Sequence edits in a nanobody designed against 7,8-dihydroneopterin aldolase

The target is 7,8-dihydroneopterin aldolase from Bacteroidota: MENRITINDIRSYAFHGCMAEEEKTGAFFRTDVEMETDFRQAAENDDISGTVNYAAVYGIVQAEMKIRSRLIENVAYRIFVSIKKTFPQIKHLRIRVAKLNPPMDGNVGSAAVEIND

The starting nanobody, numbered sequentially rather than by an antibody scheme, is: QVQLQESGGGLVQAGGSLRLSCAASGHTDSIKAVGWFRQAPGKEREFVGAILSIVGEASYADSVKDRFTISRDNAKNTVYLEMNNLKPEDTAVYYCAAGTNGNAWWPREGEYNYWGQGTQVTVSS

Co-folded model of the target and the binder:
Amino acid sequence: MENRITINDIRSYAFHGCMAEEEKTGAFFRTDVEMETDFRQAAENDDISGTVNYAAVYGIVQAEMKIRSRLIENVAYRIFVSIKKTFPQIKHLRIRVAKLNPPMDGNVGSAAVEIND
Amino acid sequence: QVQLQESGGGLVQAGGSLRLSCAASGHTDSIKAVGWFRQAPGKEREFVGAILSIVGEASYADSVKDRFTISRDNAKNTVYLEMNNLKPEDTAVYYCAAGTNGNAWWPREGEYNYWGQGTQVTVSS
């Protein structure tokens, strides 16, 4: 049986990117988090101790997004590591970070990276 | 295997400030969250706020949100509670507690594995 908790569409305003303009003009980012953990006992007993505190996960995402990275891969990696370290009960973690309306030639809605274990 | 020691309590006039310290020793790498609780005479112990050890993000009870700040110094294994604009109703014994899981950030005593002895804060009118 596969049990997942998801936090979708976390919006952040941040300054990640390689271009000089991106240090001064930020962009909007979307982060999605998916966590596999065995929360069956928490669900049966209405008890948080066996699950994952999604408000804390949200706090981790926002804290890491405040630290500028040149690469979206780097901020996604930092989020991934921080969540895994903070919640040992997570069996599998998926992190997707998307830069919305990226500053590039062309008509692109978003550019994203995804890390899974 | 984790020991916690509060310090910095005392007597202060209303409107004043105090800074409490919570020094951790032992297996401090296992600490994922540090919380502050307080207990006034004749009342139940209540949550004040907590900080996630890895990222330093803090949350607060509504009654203290604009006046108290939690911070950390990882090099000293110490968490601070900075209390400003203190009121007589802030008078209590203040406890720090450490959790080995990020779920401790949710204001629930059962998620905290280690507790300090407490330090008295008294706010005179």
């Amino acid at each position: 049986m596969e049990n997942r908790i998801t936090i979708n569409d976390i919006r952040s305003y941040a300054f990640h990117g390689c271009m000089a303009e991106e240090e001064k003009t930020g962009a909007f980012f979307r982060t999605d988090v998916e966590m596999e953990t065995d929360f069956r006992q928490a669900a049966e007993n209405d008890d948080i101790s066996g699950t994952v505190n999604y408000a804390a996960v949200y706090g981790i995402v926002q804290a890491e997004m405040k630290i500028r990275s040149r690469l979206i891969e780097n901020v996604a990696y930092r989020i991934f590591v921080s969540i895994k370290k903070t919640f040992p009960q997570i069996k599998h973690l998926r992190i997707r970070v998307a830069k919305l309306n990226p500053p590039m030639d062309g008509n692109v809605g978003s550019a994203a990276v995804e890390i899974n274990d | 295997q984790v020991q916690l020691q509060e310090s910095g309590g005392g007597l202060v006039q209303a409107g004043g400030s105090l800074r409490l310290s919570c020094a951790a020793s032992g297996h401090t790498d296992s600490i994922k969250a540090v919380g502050w609780f307080r207990q006034a005479p004749g009342k139940e112990r209540e949550f004040v706020g907590a900080i996630l050890s890895i990222v330093g993000e803090a949350s607060y009870a509504d009654s203290v949100k604009d006046r108290f700040t939690i911070s950390r110094d990882n090099a000293k294994n110490t968490v601070y509670l900075e209390m400003n604009n203190l009121k007589p109703e802030d008078t209590a014994v203040y406890y720090c507690a450490a959790g080995t899981n990020g779920n401790a950030w949710w204001p629930r005593e059962g998620e905290y594995n280690y507790w300090g002895q407490g330090t008295q804060v008294t706010v005179s009118s």

All structures and effects on binding described here are computed, not measured.

1. The mutant carrying p.Gly102Thr and p.Arg108Leu, both in CDR3, ranks far worse than the starting design. Before the edits, Gly102 forms a backbone-to-backbone hydrogen bond with target Thr86, while Arg108 makes a salt bridge with target Asp47 and rests against Ile48. The mutant has no reliably predicted binding mode, and the two effects cannot be separated. The starting sequence remains the working design.

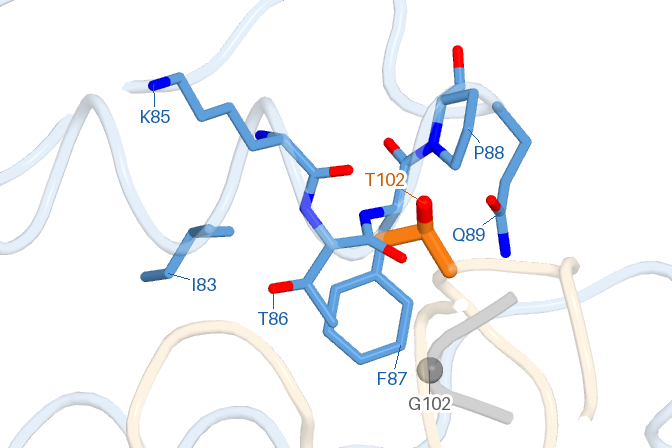
The p.Gly102Thr edit, overlaid on the earlier pose near target Thr86, with the old side chain gray, the new one orange and target residues blue. Throughout, dashed lines are the polar contacts of just the one model drawn; some don't hold up in repeat predictions, and the text doesn't count them.

2. Combining p.Lys32Arg (CDR1), p.Ala58Pro (CDR2) and p.Arg108Ala is expected to reduce affinity greatly. Binder Lys32 originally hydrogen-bonds to the backbone of target Lys85 and lies against Lys85 and Thr86, whereas Ala58 has no stable contact. Proline could distort CDR2 without touching the target, but the mutant's placement is too uncertain to show this. None of the edits is kept.

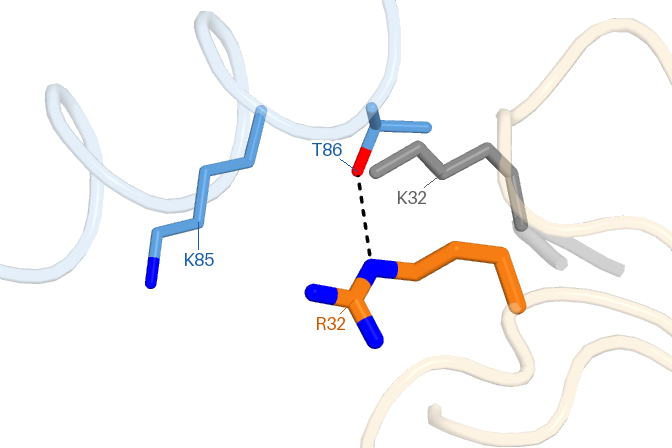
The p.Lys32Arg edit beside target Lys85 and Thr86.

3. With p.Leu52Phe (CDR2) and p.Arg108Val, the nanobody comes out far behind in the prediction. Binder Leu52 sits against Ala56 in a target helix, where an aromatic ring may be too bulky, and valine cannot reproduce the salt bridge of Arg108. No dependable pose emerges to distinguish these explanations, and both edits are dropped.

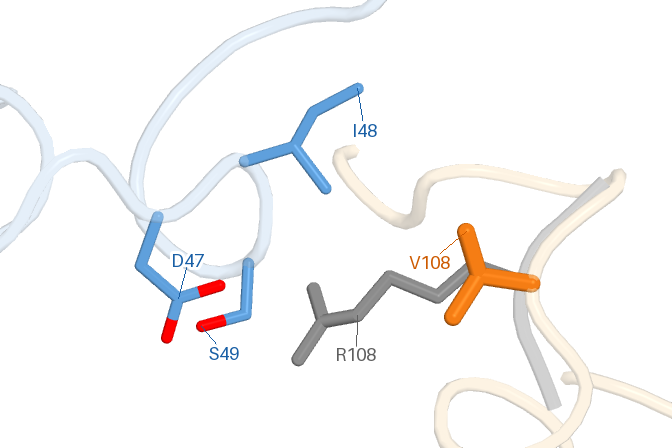
The p.Arg108Val edit, overlaid on the earlier pose near target Asp47, Ile48 and Ser49.

4. For p.Ile54Asp and p.Val55Ile in CDR2, together with p.Asn101Tyr in CDR3, the predicted effect is strongly negative. In the working design, Ile54 touches target Ser82, Val55 meets target Ile60, Ala63 and Glu64, and Asn101 hydrogen-bonds to target Gln89. Burying an aspartate among the CDR2 contacts is plausibly costly, although the mutant's unresolved pose singles out no edit. The working design stands.

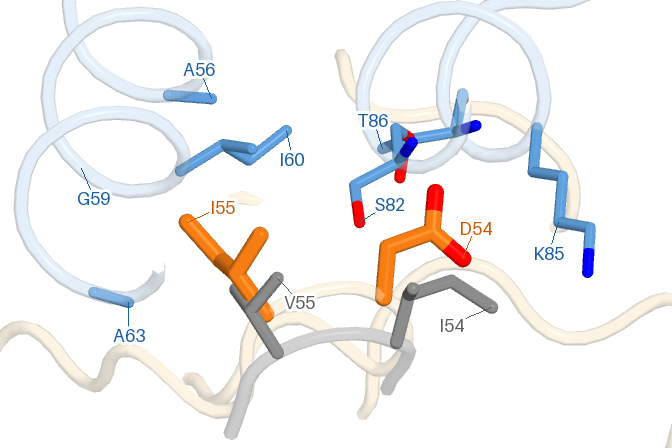
The p.Val55Ile and p.Ile54Asp edits, overlaid on the earlier pose near target Ile60, Ala63 and Ser82.

5. On its own, p.Gly102Tyr is expected to hurt considerably and is not retained. A well-defined pose disappears, and with it any evidence of the backbone bond to target Thr86. Glycine probably permits a close approach or a loop conformation that side chains obstruct, which could also account for mutant 1.

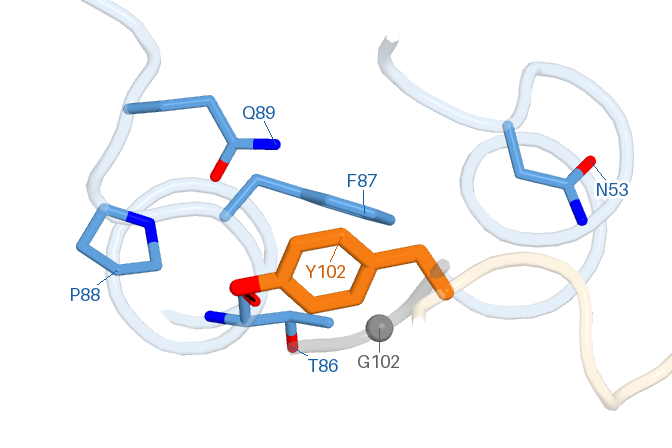
The p.Gly102Tyr edit near target Thr86, Phe87, Pro88 and Gln89.

6. The single edit p.Arg108Tyr ranks about level with the working design and is not adopted. Tyrosine preserves the contact with target Ile48 but gives up the salt bridge to Asp47. That charge pair therefore appears dispensable, which shifts suspicion in the first three mutants toward their other edits.

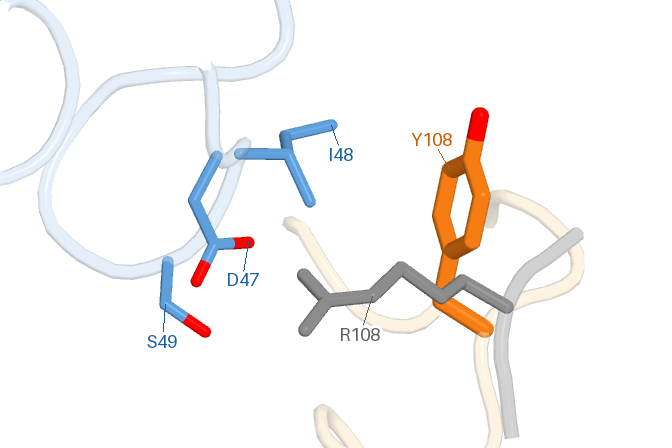
The p.Arg108Tyr edit beside target Asp47, Ile48 and Ser49.

7. The mutant with p.Ile54Val and p.Glu57Leu in CDR2, plus p.Arg108Ala, ranks better and becomes the working design. Val54 still touches target Ser82, and Leu57 takes the place of glutamate against target Gly59. Ala108 loses the salt bridge and only grazes target Ile48, while binder Leu52 and Val55 lose their contacts with target Ala56 and Ala63, respectively. Leucine may suit the exposed helix surface at Gly59 better than a charged group does, but no edit can be credited separately.

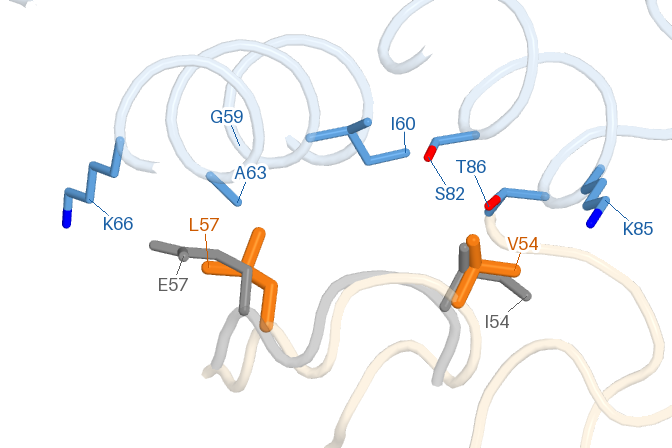
The p.Ile54Val and p.Glu57Leu edits near target Gly59, Ile60 and Ser82.

8. Introducing p.Thr100Leu and p.Asn103Phe into CDR3 has a large negative predicted effect. Binder Thr100 merely brushes target Pro88, but Asn103 hydrogen-bonds to the backbone of target Ile48, Thr51 and Asn53 and lies against Val52. Phenylalanine has no polar side-chain groups to offer this loop, making it the likelier reason that the mutant cannot be placed with confidence. Neither edit is kept.

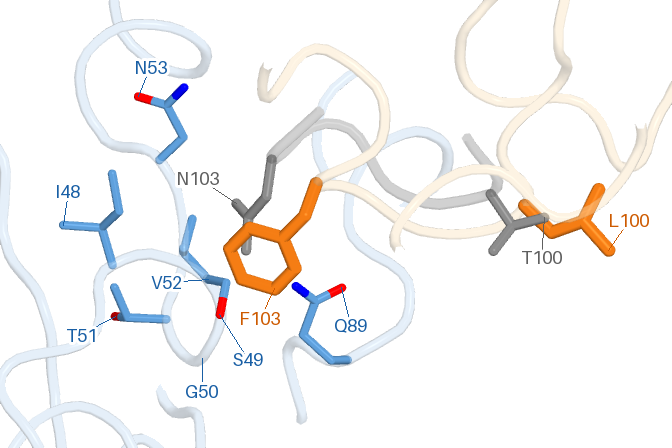
The p.Asn103Phe and p.Thr100Leu edits near target Ile48, Thr51, Val52 and Asn53.

9. Together, p.Lys32Arg and p.Trp106Gly (CDR3) are expected to enhance affinity, and both are carried forward. Arg32 preserves the hydrogen bond to the backbone of target Lys85, with its packing moving from Lys85 to Thr86. Gly106 gives up the tryptophan's contact with target Asn53. Elsewhere, binder Val54 gains contact with target Lys85, and Asn101 now touches target Gln89 without a hydrogen bond. These shifts do not clearly explain the gain. With both of its companions now accepted, p.Ala58Pro becomes the main suspect in mutant 2.

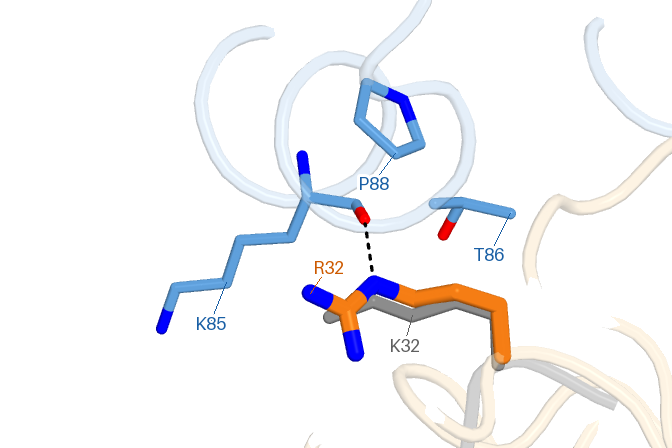
The p.Lys32Arg edit near target Lys85, Thr86 and Pro88.

10. The CDR2 edit p.Ser53Leu comes out ahead in the prediction and joins the working design. Neither serine nor leucine makes a persistent contact with the target, so the contacts offer no explanation. Leucine might help to position the neighboring binder residues 52, 54 and 55.

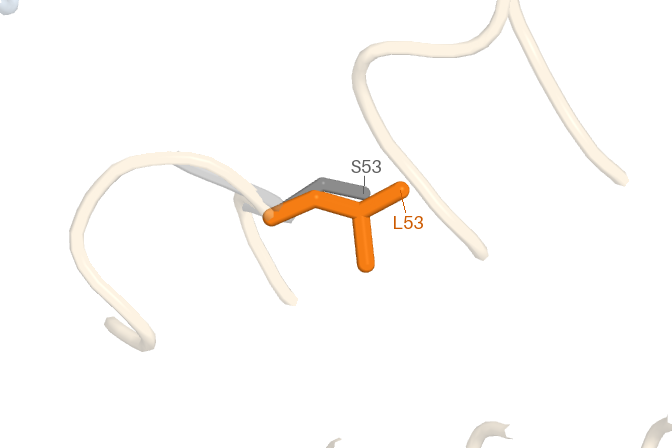
The p.Ser53Leu edit, with no target residue close enough to be drawn.

11. Pairing p.Val55Arg with p.Leu57Met ranks far worse, and the pair is discarded. Arg55 trades valine's contact with target Ile60 for Ala63, Glu64 and Ile67, forming a salt bridge with Glu64 but also approaching the positive charge of target Arg78. Met57 extends from target Gly59 to Ile60 and Ala63, and binder Val54 shifts from target Lys85 to Ile60. Repulsion from Arg78 and the loss of a compact nonpolar fit may outweigh the added contacts, although the two edits are not separated.

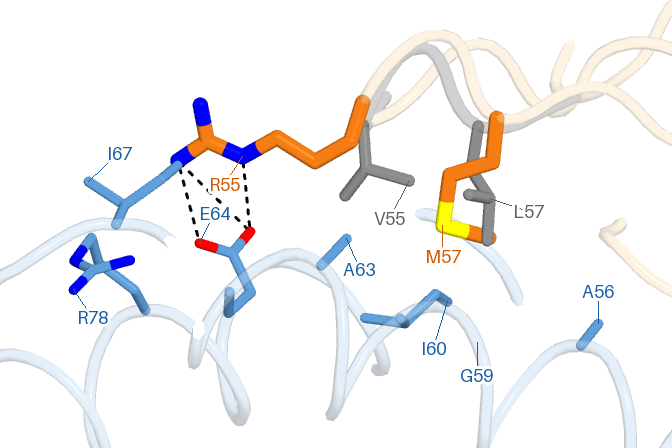
The p.Val55Arg and p.Leu57Met edits near target Gly59, Ile60, Glu64 and Arg78.

12. The combination of p.Arg32Lys, p.Asn101Arg and p.Gly102Ser is expected to reduce affinity sharply and is set aside. The edited residues previously engage target Lys85, Thr86 and Gln89, and the mutant yields no credible pose. Lysine at binder position 32 is compatible with earlier poses, whereas every replacement of Gly102 accompanies their loss. Even serine may be too large there, though Arg101 could also contribute.

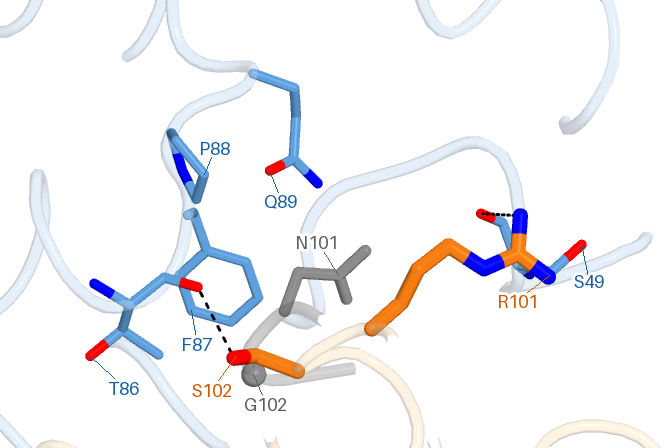
The p.Gly102Ser and p.Asn101Arg edits near target Thr86, Pro88 and Gln89.

13. For p.Glu111Ser in CDR3, the predicted effect is essentially neutral, and glutamate stays. Glu111 lies against target Ser49 and hydrogen-bonds to both its side chain and backbone, but sits near the like charge of target Asp47. Serine only skims target Ile48 and Ser49. The lost bonds and the relieved repulsion may roughly cancel.

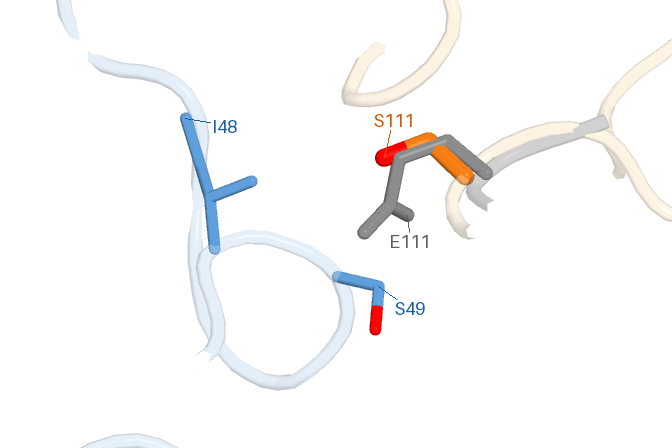
The p.Glu111Ser edit beside target Ile48 and Ser49.

14. With p.Asn101Ser, expected affinity is about unchanged, as is the working design. Asparagine's packing against target Gln89 gives way to faint contacts along target Thr86 to Gln89, and binder Leu52 regains target Ala56. The asparagine side chain thus seems to contribute little that serine cannot.

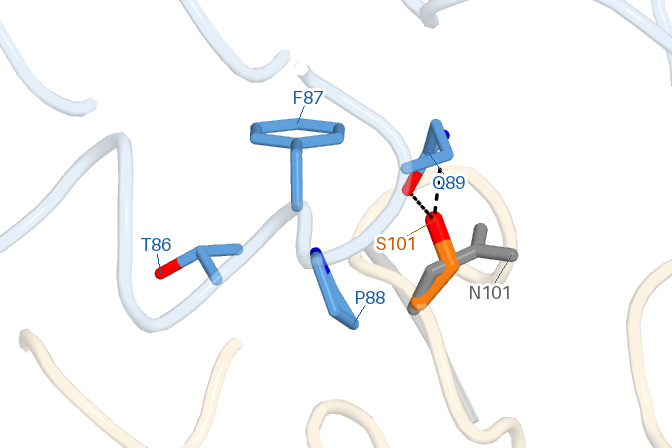
The p.Asn101Ser edit near target Thr86, Phe87, Pro88 and Gln89.

15. The mutant bearing p.Asn103Ser comes out far behind in the prediction and is rejected. Serine keeps the hydrogen bond to the backbone of target Thr51, but loses the one to Asn53 and the packing against Val52 and Asn53. Binder Glu111 also loses its bond to the backbone of target Ser49, although Leu52 regains target Ala56. Taken with mutant 8, this suggests that the loop needs both the reach and the polar groups of the asparagine amide.

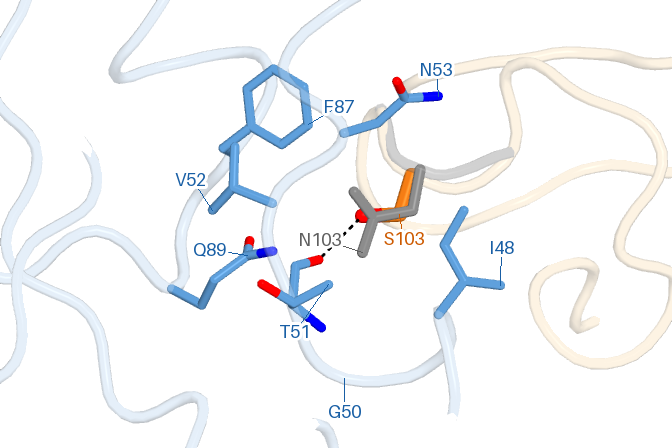
The p.Asn103Ser edit near target Thr51, Val52 and Asn53.

The best design overall is mutant 10, which ranks far better than the start and has a confidently predicted interface. It carries p.Lys32Arg, p.Ser53Leu, p.Ile54Val, p.Glu57Leu, p.Trp106Gly and p.Arg108Ala.

Its sequence is: QVQLQESGGGLVQAGGSLRLSCAASGHTDSIRAVGWFRQAPGKEREFVGAILLVVGLASYADSVKDRFTISRDNAKNTVYLEMNNLKPEDTAVYYCAAGTNGNAWGPAEGEYNYWGQGTQVTVSS

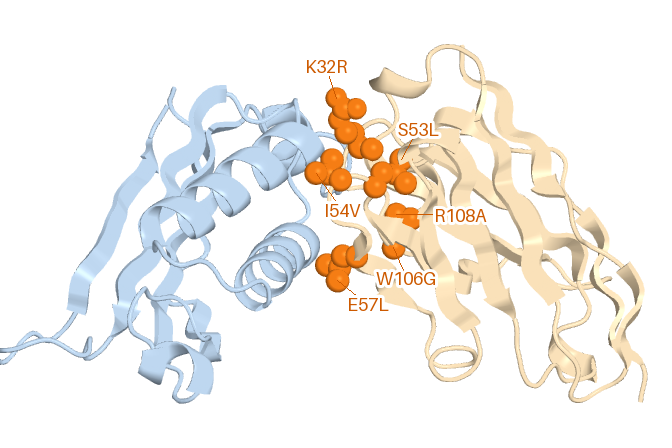
The final complex, with the target pale blue, the binder pale orange and side chains that differ from the start shown as orange spheres.

Against this target, the predictions favor a nanobody that recognizes exposed backbone. The clearest requirements lie in CDR3: glycine at position 102, bonded to target Thr86, and asparagine at 103, bonded to target Thr51 and Asn53. In CDR1, a long basic side chain at 32, arginine in the best design, reaches the backbone of target Lys85.

On the target's helices, the favored arrangement is nonpolar, with binder Leu52 and Val55 against Ile60, Leu57 against Gly59, Val54 against Ser82 and Lys85, and the unedited Trp105 against Ala56. Leucine is also preferred at binder position 53, despite making no lasting contact. Binder positions 101 and 111 accept serine, and neither Trp106 nor the salt bridge from Arg108 appears necessary.

The predictions argue most clearly against replacing Gly102 or Asn103. Less certainly, because these edits appear only in combination, they disfavor phenylalanine at binder position 52, aspartate at 54, proline at 58, and a positive charge at 55 that reaches toward target Arg78.